# A three-helix minibinder against a DUF6998 domain

A loop tyrosine, flanked in sequence by charged residues, was the most distinctive feature of this site on the DUF6998 domain-containing protein from Betaproteobacteria. The site also took in a helix of mixed hydrophobic and charged residues and the largely polar loop that followed it.

The target sequence, possibly one domain of the protein: MTINARLSELTDAQLIDLYPSILKELKVRGIIRTNNLIGELGEHLAANAYNSNPKLHKLQLNLKSTKNIDATSHKGERYAIKATSGNGTGVFASLPTEDDGKVYFEYLIVVRFNKDYTLDAIYELTWDQFLMYRKMKPPENKWNLPITEAVKVAAKRIV

The starting design, a 63-residue minibinder: HSKKITPEEIAKLKEALLRLLAAFKGEVSIEEGDAAHKYLWDLYEKYGFEEFAEAVEEIVENN

A model of the two together, with the target as the first chain:
């Protein structure tokens, strides 16, 4: 059973007419909590993937105001979650420009979307892997993570 | 005083809805789709569900 097959039968007008109710329901369920669409979808998809897989840590999504730490495990491991449609994440707020020896999150989850908002992949990196592969991005002068082949090989493929 | 979506806002609402739909089809970038969502979300928050839904219904009926 696939909802995509049923939606493909709708006209653009019919799809548009459903949007206010879909948005209302997504808000009521807490799936979309802000105006950041792929960020919200990415966090939800990551949590679902981890929580449905018995070999992975169960994640609790944090409140949206928590910088860089988007989820925690029951053991207190801190997860950053970044969603992207491109070949790199957006920038990370509030990280030092130099490695000060502190761990700011134990894990990074990268949720990569195809151009049409369908899920391409979910990757997990450790803090040490983030340090190894991160790049300083001008003009913001903040770190991001390019999703290179080296990163894809090094990361743990979740989806 | 009343919060009523203006004709200018309705025109932008239509543009944003069509752009978001195009993004879901992969016809425009996710960045453009997310920008459209931001406008739609902010308008929904400004006017509430009832006013937003009535404006969308009007757009659908006029097409």

All structures and binding effects described here were computed, and none was measured. At each step, a script applied one or more edits to the working design, the best binder up to that point.

## The binder's first and second helices

Step 1 combined A23K, K25H, I30E and K38H, and came out behind the starting design in the prediction. The edits changed the charges on the first two helices, but neither design could be placed reliably on the target, so no contacts explained the result.

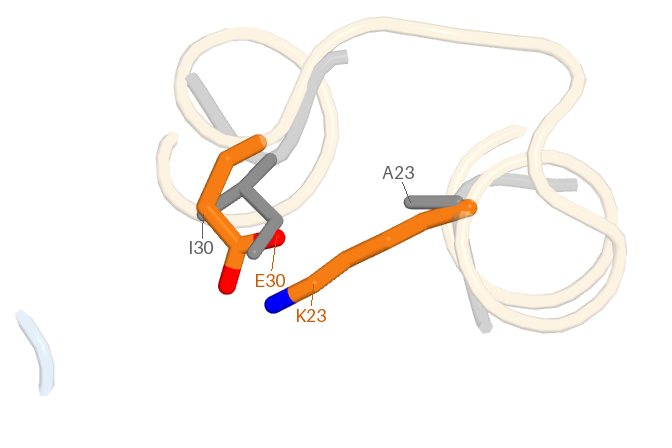
I30E and A23K, with the old binder laid onto the new pose, old side chains in gray and new ones in orange; target residues, blue in close-ups, were too distant to be drawn. The close-ups each come from a single predicted structure, whose polar contacts are dashed; the discussion ignores those that don't recur across predictions.

Step 2, I30W, was predicted to impair binding. A bulky ring replaced a branched side chain on the second helix, and the binder's position remained uncertain.

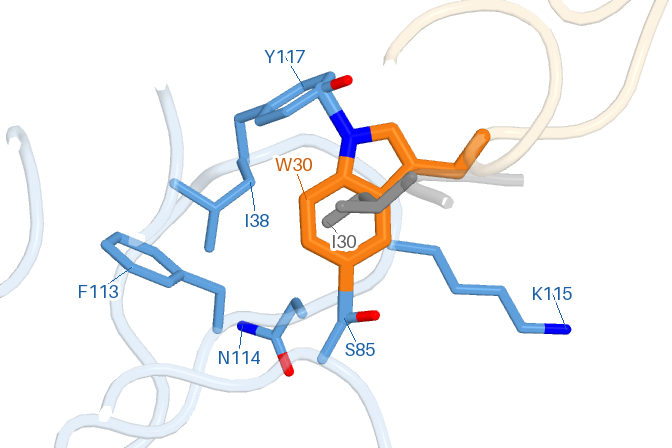
I30W with target residues including Ile38, Ser85, Lys115 and Tyr117.

In step 3, F24S and W41Y together were expected to reduce affinity. Again there was no dependable complex to interpret, and the starting sequence remained the working design.

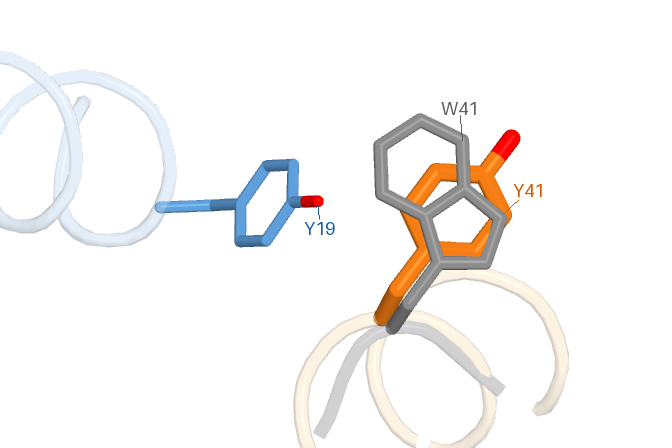
W41Y with target Tyr19, the old binder laid onto the new pose.

Step 4, W41F, came out ahead in the prediction and was carried forward. The binder now had a well-defined position, with its Phe41 resting against target Lys27 and the loop residues Ile32, Arg33, Thr34 and Asn35. A compact, nonpolar ring may have fitted this junction of helix and loop better than the larger tryptophan. Tyrosine had been tried here only alongside F24S, so its own effect was unknown.

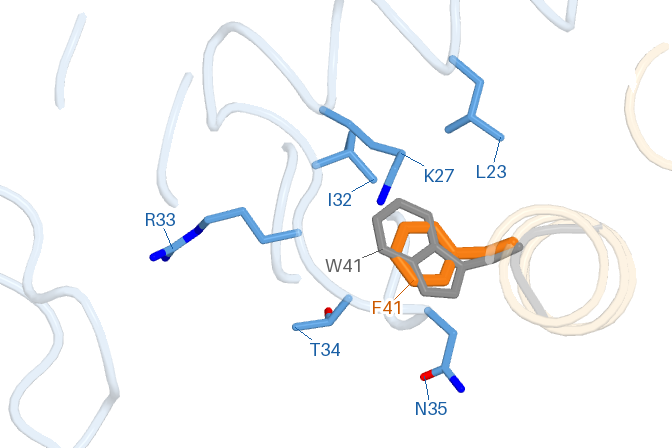
W41F with target Leu23, Lys27 and the loop from Ile32 to Asn35.

## The surface around target Tyr19 and Tyr117

Step 5 brought in L18V, I30A, F52M and E57H, and was predicted to impair binding severely. Binder Ile30 had nestled among target Ile38, Ser85, Lys115 and Tyr117, with a backbone hydrogen bond to Tyr117, while binder Phe52 had covered target Tyr19 and Pro20. Binder Leu18 and Glu57 had only grazed target Ile16 and Asp17, respectively. The variant had no reliable placement. Lost packing at positions 30 and 52 was a plausible cause, though no edit was isolated.

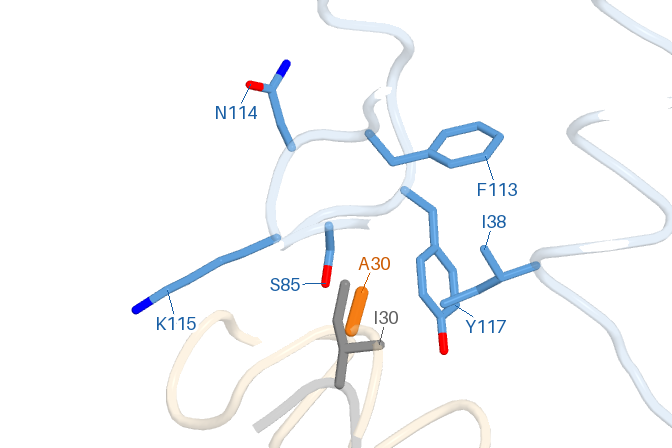
I30A with target residues including Ile38, Ser85, Lys115 and Tyr117.

H37F, alone in step 6, came out far behind in the prediction. Binder His37 had hydrogen-bonded to the backbone of target Thr34 and lain against Asn35 and Leu37. Phenylalanine cannot form that bond, and the complex became uncertain, suggesting that this particular working design depended on the polar contact.

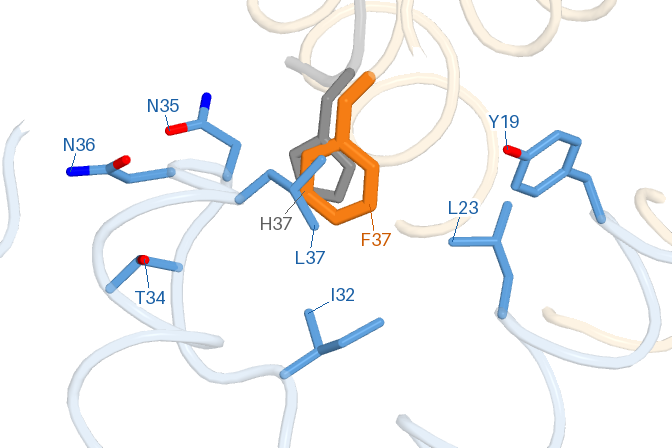
H37F with target residues including Leu23, Ile32, Thr34, Asn35 and Leu37.

Step 7 paired L20T with F52L and was expected to reduce affinity sharply. Binder Leu20 and Phe52 had both leaned on target Tyr19, and Phe52 had also reached Pro20. Both replacements were smaller, and threonine was more polar, so poorer burial of the target tyrosine may explain why no clear binding mode remained.

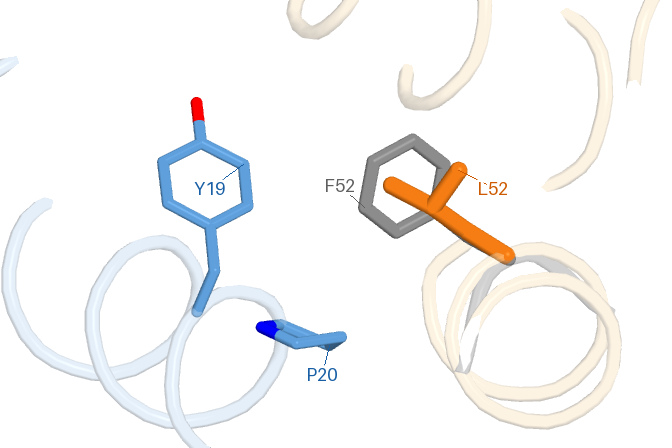
F52L with target Tyr19 and Pro20, the variant laid onto the earlier design's pose.

With F24L and V60I, step 8 finished about level in the prediction, and the working design stayed as it was. Binder Leu24 kept the contact that Phe24 had made with target Tyr117 but lost the one with Leu37. Binder Ile60 retained valine's contact with target Asp17 and added Ile16. Either both edits mattered little, or a loss and a gain cancelled.

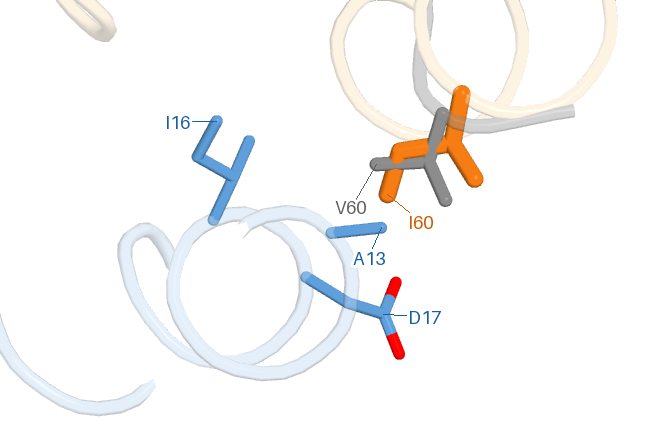
V60I with target Ala13, Ile16 and Asp17.

Step 9, L40E, was predicted to impair binding greatly. Binder Leu40 had been another hydrophobic partner of target Tyr19, and with glutamate the binder no longer settled into a defined position. Burying a carboxylate without a compensating charge is costly, which probably counted against it here.

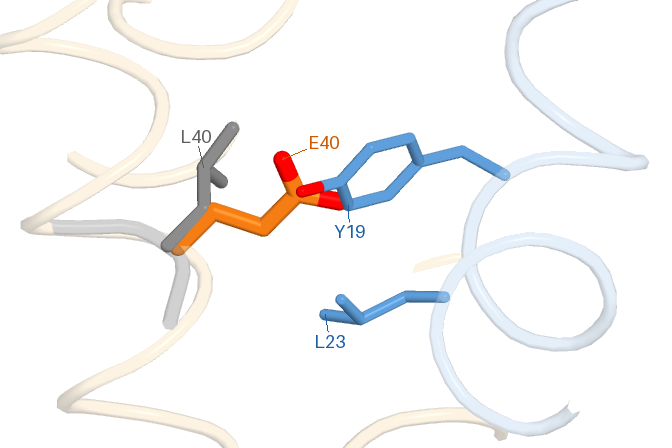
L40E with target Tyr19 and Leu23, the variant laid onto the earlier design's pose.

## The acidic end of the target helix

K25N, in step 10, fell far behind in the prediction. Binder Lys25 had formed a salt bridge with target Asp12. Asparagine is shorter and neutral, and the variant could not be positioned with confidence, so the charge pair may have helped to fix the first helix in place.

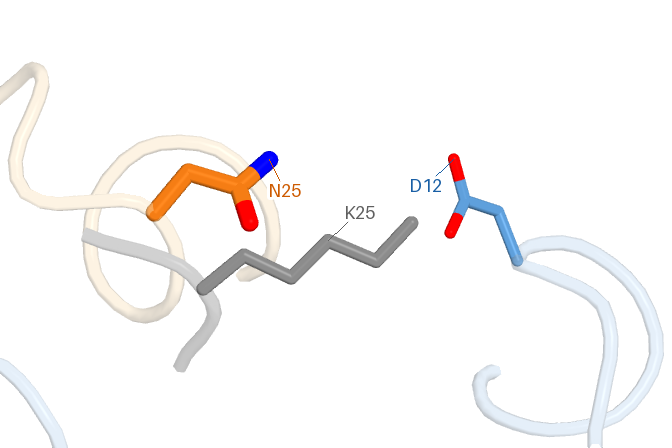
K25N with target Asp12.

Step 11, E57R, was expected to enhance affinity and joined the working design. Binder Arg57, like the glutamate before it, only brushed target Asp17, and binder Leu21 lost its contact with target Asp12. Direct contacts therefore did not explain the gain. Replacing a negative charge with a positive one near an aspartate may have helped at longer range.

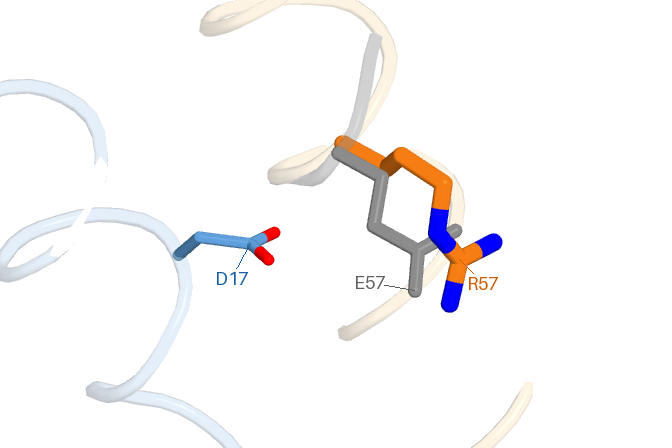
E57R with target Asp17.

## The binder's aromatic face

Step 12 introduced F24Y and Y44R, which were predicted to impair binding severely. Binder Phe24 had bridged target Leu37 and Tyr117, and binder Tyr44 had lain across target Leu23, Lys24 and Lys27. No trustworthy complex remained. Arginine could have been repelled by the two lysines, but either edit might have been responsible.

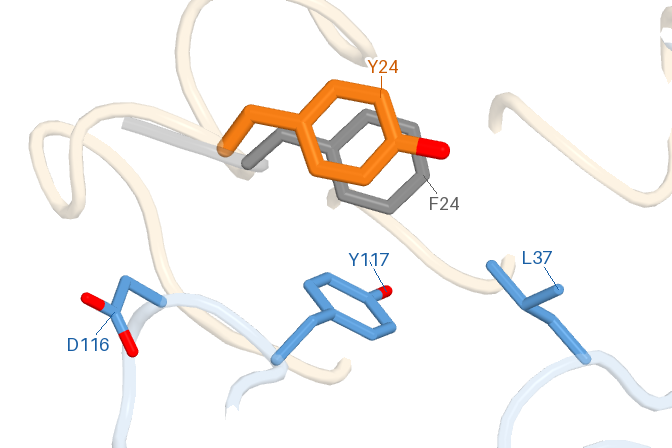
F24Y with target Leu37, Asp116 and Tyr117, the variant laid onto the earlier design's pose.

Step 13 combined S2M with H37F and came out ahead in the prediction, so both edits were kept. Binder position 2 made no lasting target contact before or after. Binder Phe37 gave up histidine's hydrogen bond to target Thr34, kept Asn35 and Leu37, and reached the hydrophobic Leu23 and Ile32. Elsewhere, binder Leu17, Leu21 and Phe41 gained contacts with target Ile16, Asp12 and Leu23, respectively. Binder Leu40 and Phe52 lost touch with target Tyr19, as did Phe41 with target Arg33.

The same H37F edit had fared very badly in step 6, and the two variants differed only by E57R and S2M. One reading was that Arg57 steadied the complex enough for wider hydrophobic packing to outweigh the lost bond, although a contribution from Met2 could not be excluded.

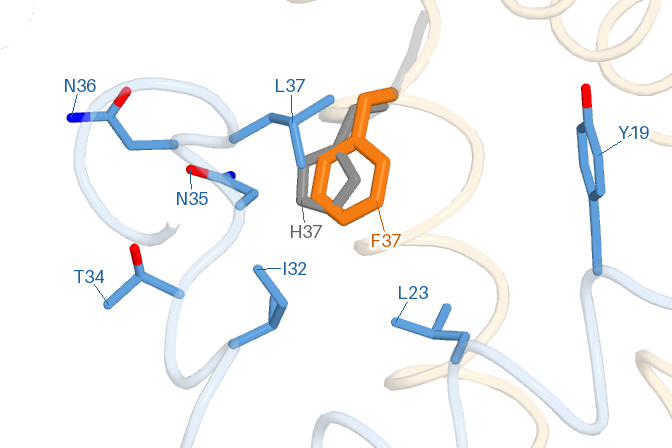
H37F with target residues including Leu23, Ile32, Thr34, Asn35 and Leu37.

In step 14, F24W, E31L, K38R and F52Y were expected to reduce affinity greatly. Binder Phe24 had sat against target Leu37 and Tyr117, Lys38 against target Asn35, and Phe52 against target Pro20, while Glu31 had only skimmed target Ser85. The variant's placement was unresolved. Larger rings at positions 24 and 52 may have crowded the interface, but the effects could not be separated.

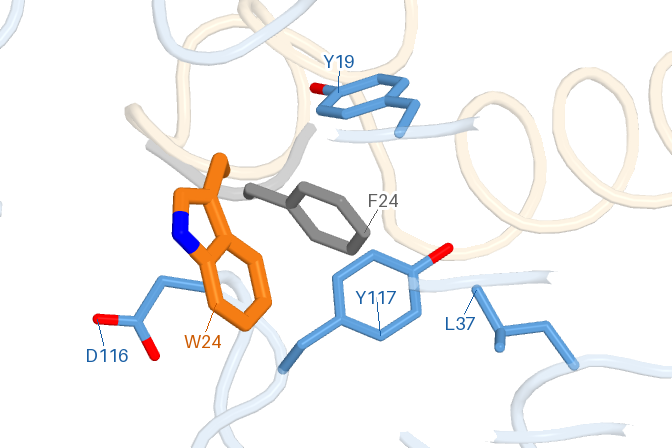
F24W with target Tyr19, Leu37, Asp116 and Tyr117, the variant laid onto the earlier design's pose.

Step 15 made F24Y alone and came out far behind in the prediction. One added hydroxyl on the ring that had touched target Leu37 and Tyr117 was enough to leave the complex undefined, perhaps because it found neither room nor a hydrogen-bond partner. This edit could thus have accounted for step 12 without any harm from Y44R.

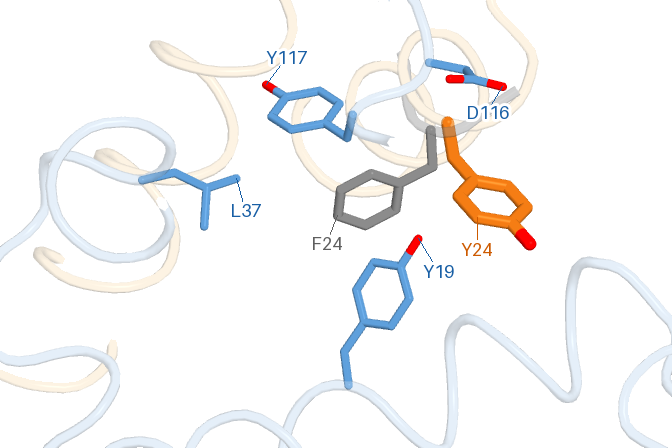
F24Y with target Tyr19, Leu37, Asp116 and Tyr117, the variant laid onto the earlier design's pose.

Step 16, Y44A, was predicted to impair binding by a wide margin. Binder Tyr44 had offered a broad surface to target Leu23, Lys24 and Lys27, and lysine's long hydrocarbon stem packs well against a ring. Alanine was presumably too small to span them, and the binder lost its defined position.

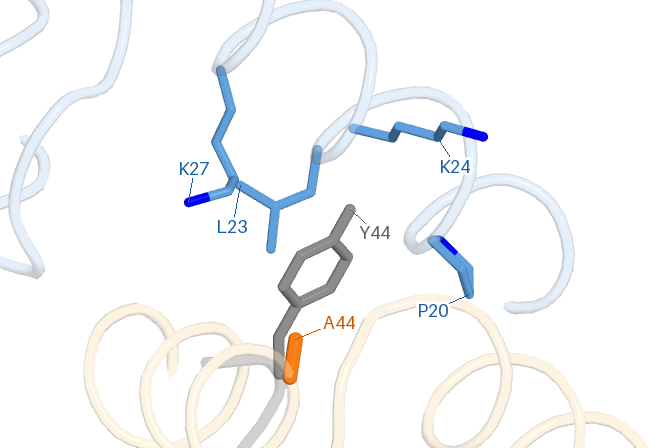
Y44A with target Pro20, Leu23, Lys24 and Lys27, the variant laid onto the earlier design's pose.

## The periphery and target Tyr19

Step 17 made K3E, L13M, A16S and E54A, a set that was predicted to improve binding and was carried forward. None of these binder positions touched the target consistently, before or after. Binder Leu40 and Phe52 nevertheless regained target Tyr19, while binder Val60 lost target Ala13. A small adjustment of the helical bundle could have been behind the gain, but no single edit could be credited.

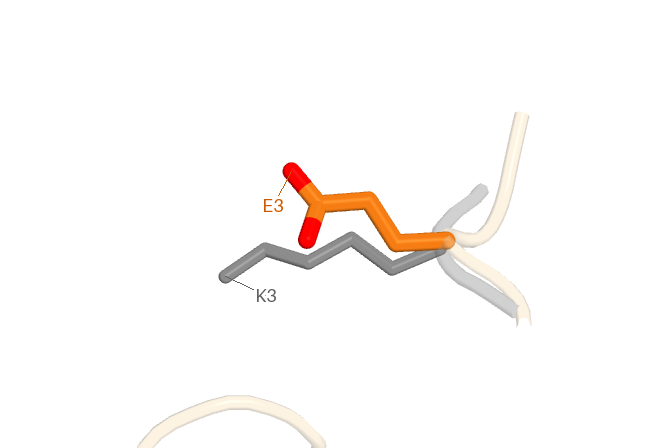
K3E, with no target residue near enough to be drawn.

L40F, in step 18, was expected to reduce affinity steeply. Binder Leu40 had been in contact with target Tyr19, and phenylalanine left no convincing arrangement of the two proteins. Taken with L40E, this suggested that the position needed leucine's size and shape as well as its hydrophobicity.

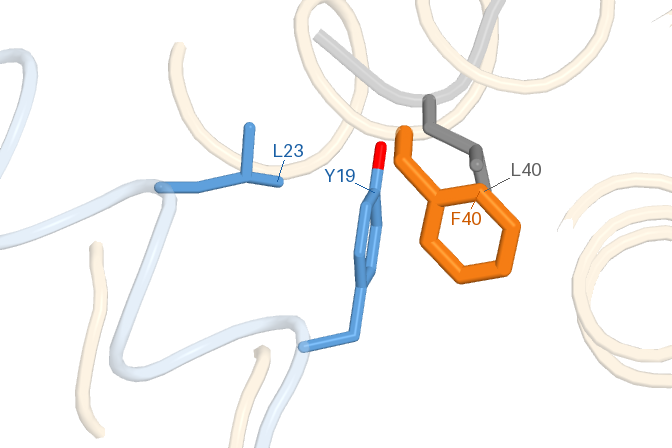
L40F with target Tyr19 and Leu23.

## The whole interface

The best design was the one from step 17, which came out far ahead of the start in the prediction and had a confidently modelled interface. It carried S2M, K3E, L13M, A16S, H37F, W41F, E54A and E57R.

Its sequence: HMEKITPEEIAKMKESLLRLLAAFKGEVSIEEGDAAFKYLFDLYEKYGFEEFAAAVREIVENN

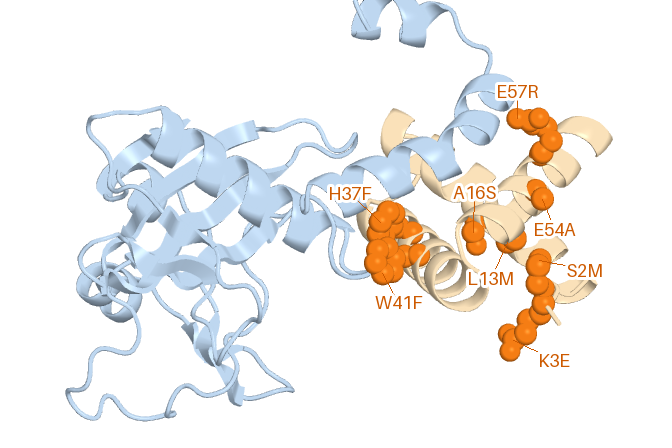
The whole final complex, with the target in pale blue, the binder in pale orange and side chains that differ from the start as orange spheres.

The predictions favored a row of aromatic residues on the binder's second helix, with Phe37, Phe41 and Tyr44 gathered around target Leu23 and extending to Lys27, Ile32 and Asn35. Phenylalanine was preferred to tryptophan at position 41, whereas at position 37 it was favored only alongside Arg57 and Met2. Binder Leu17, Leu20, Leu40 and Phe52 formed a second hydrophobic group around target Tyr19. Target Tyr117 was met by the nonpolar Phe24 and Ile30 and by hydrogen bonds from binder Asp34. Leucine was tolerated at position 24, at least together with V60I.

Around this core, the favored design had complementary polar groups. In the final model, binder Lys25 formed a salt bridge with target Asp12, Arg57 with target Asp17, and Glu45 with target Lys27, while binder Asp42 hydrogen-bonded to target Asn35. Single edits supported the positive charges at positions 25 and 57, but positions 34, 42 and 45 were never varied.

The clearest things to avoid, according to the predictions, were tyrosine at binder position 24, a short neutral residue at 25, an acid or an aromatic ring at 40, and a very small side chain at 44. Overall, they favored closely fitted nonpolar side chains in the centre of the interface and positive charges facing the target's Asp12 and Asp17.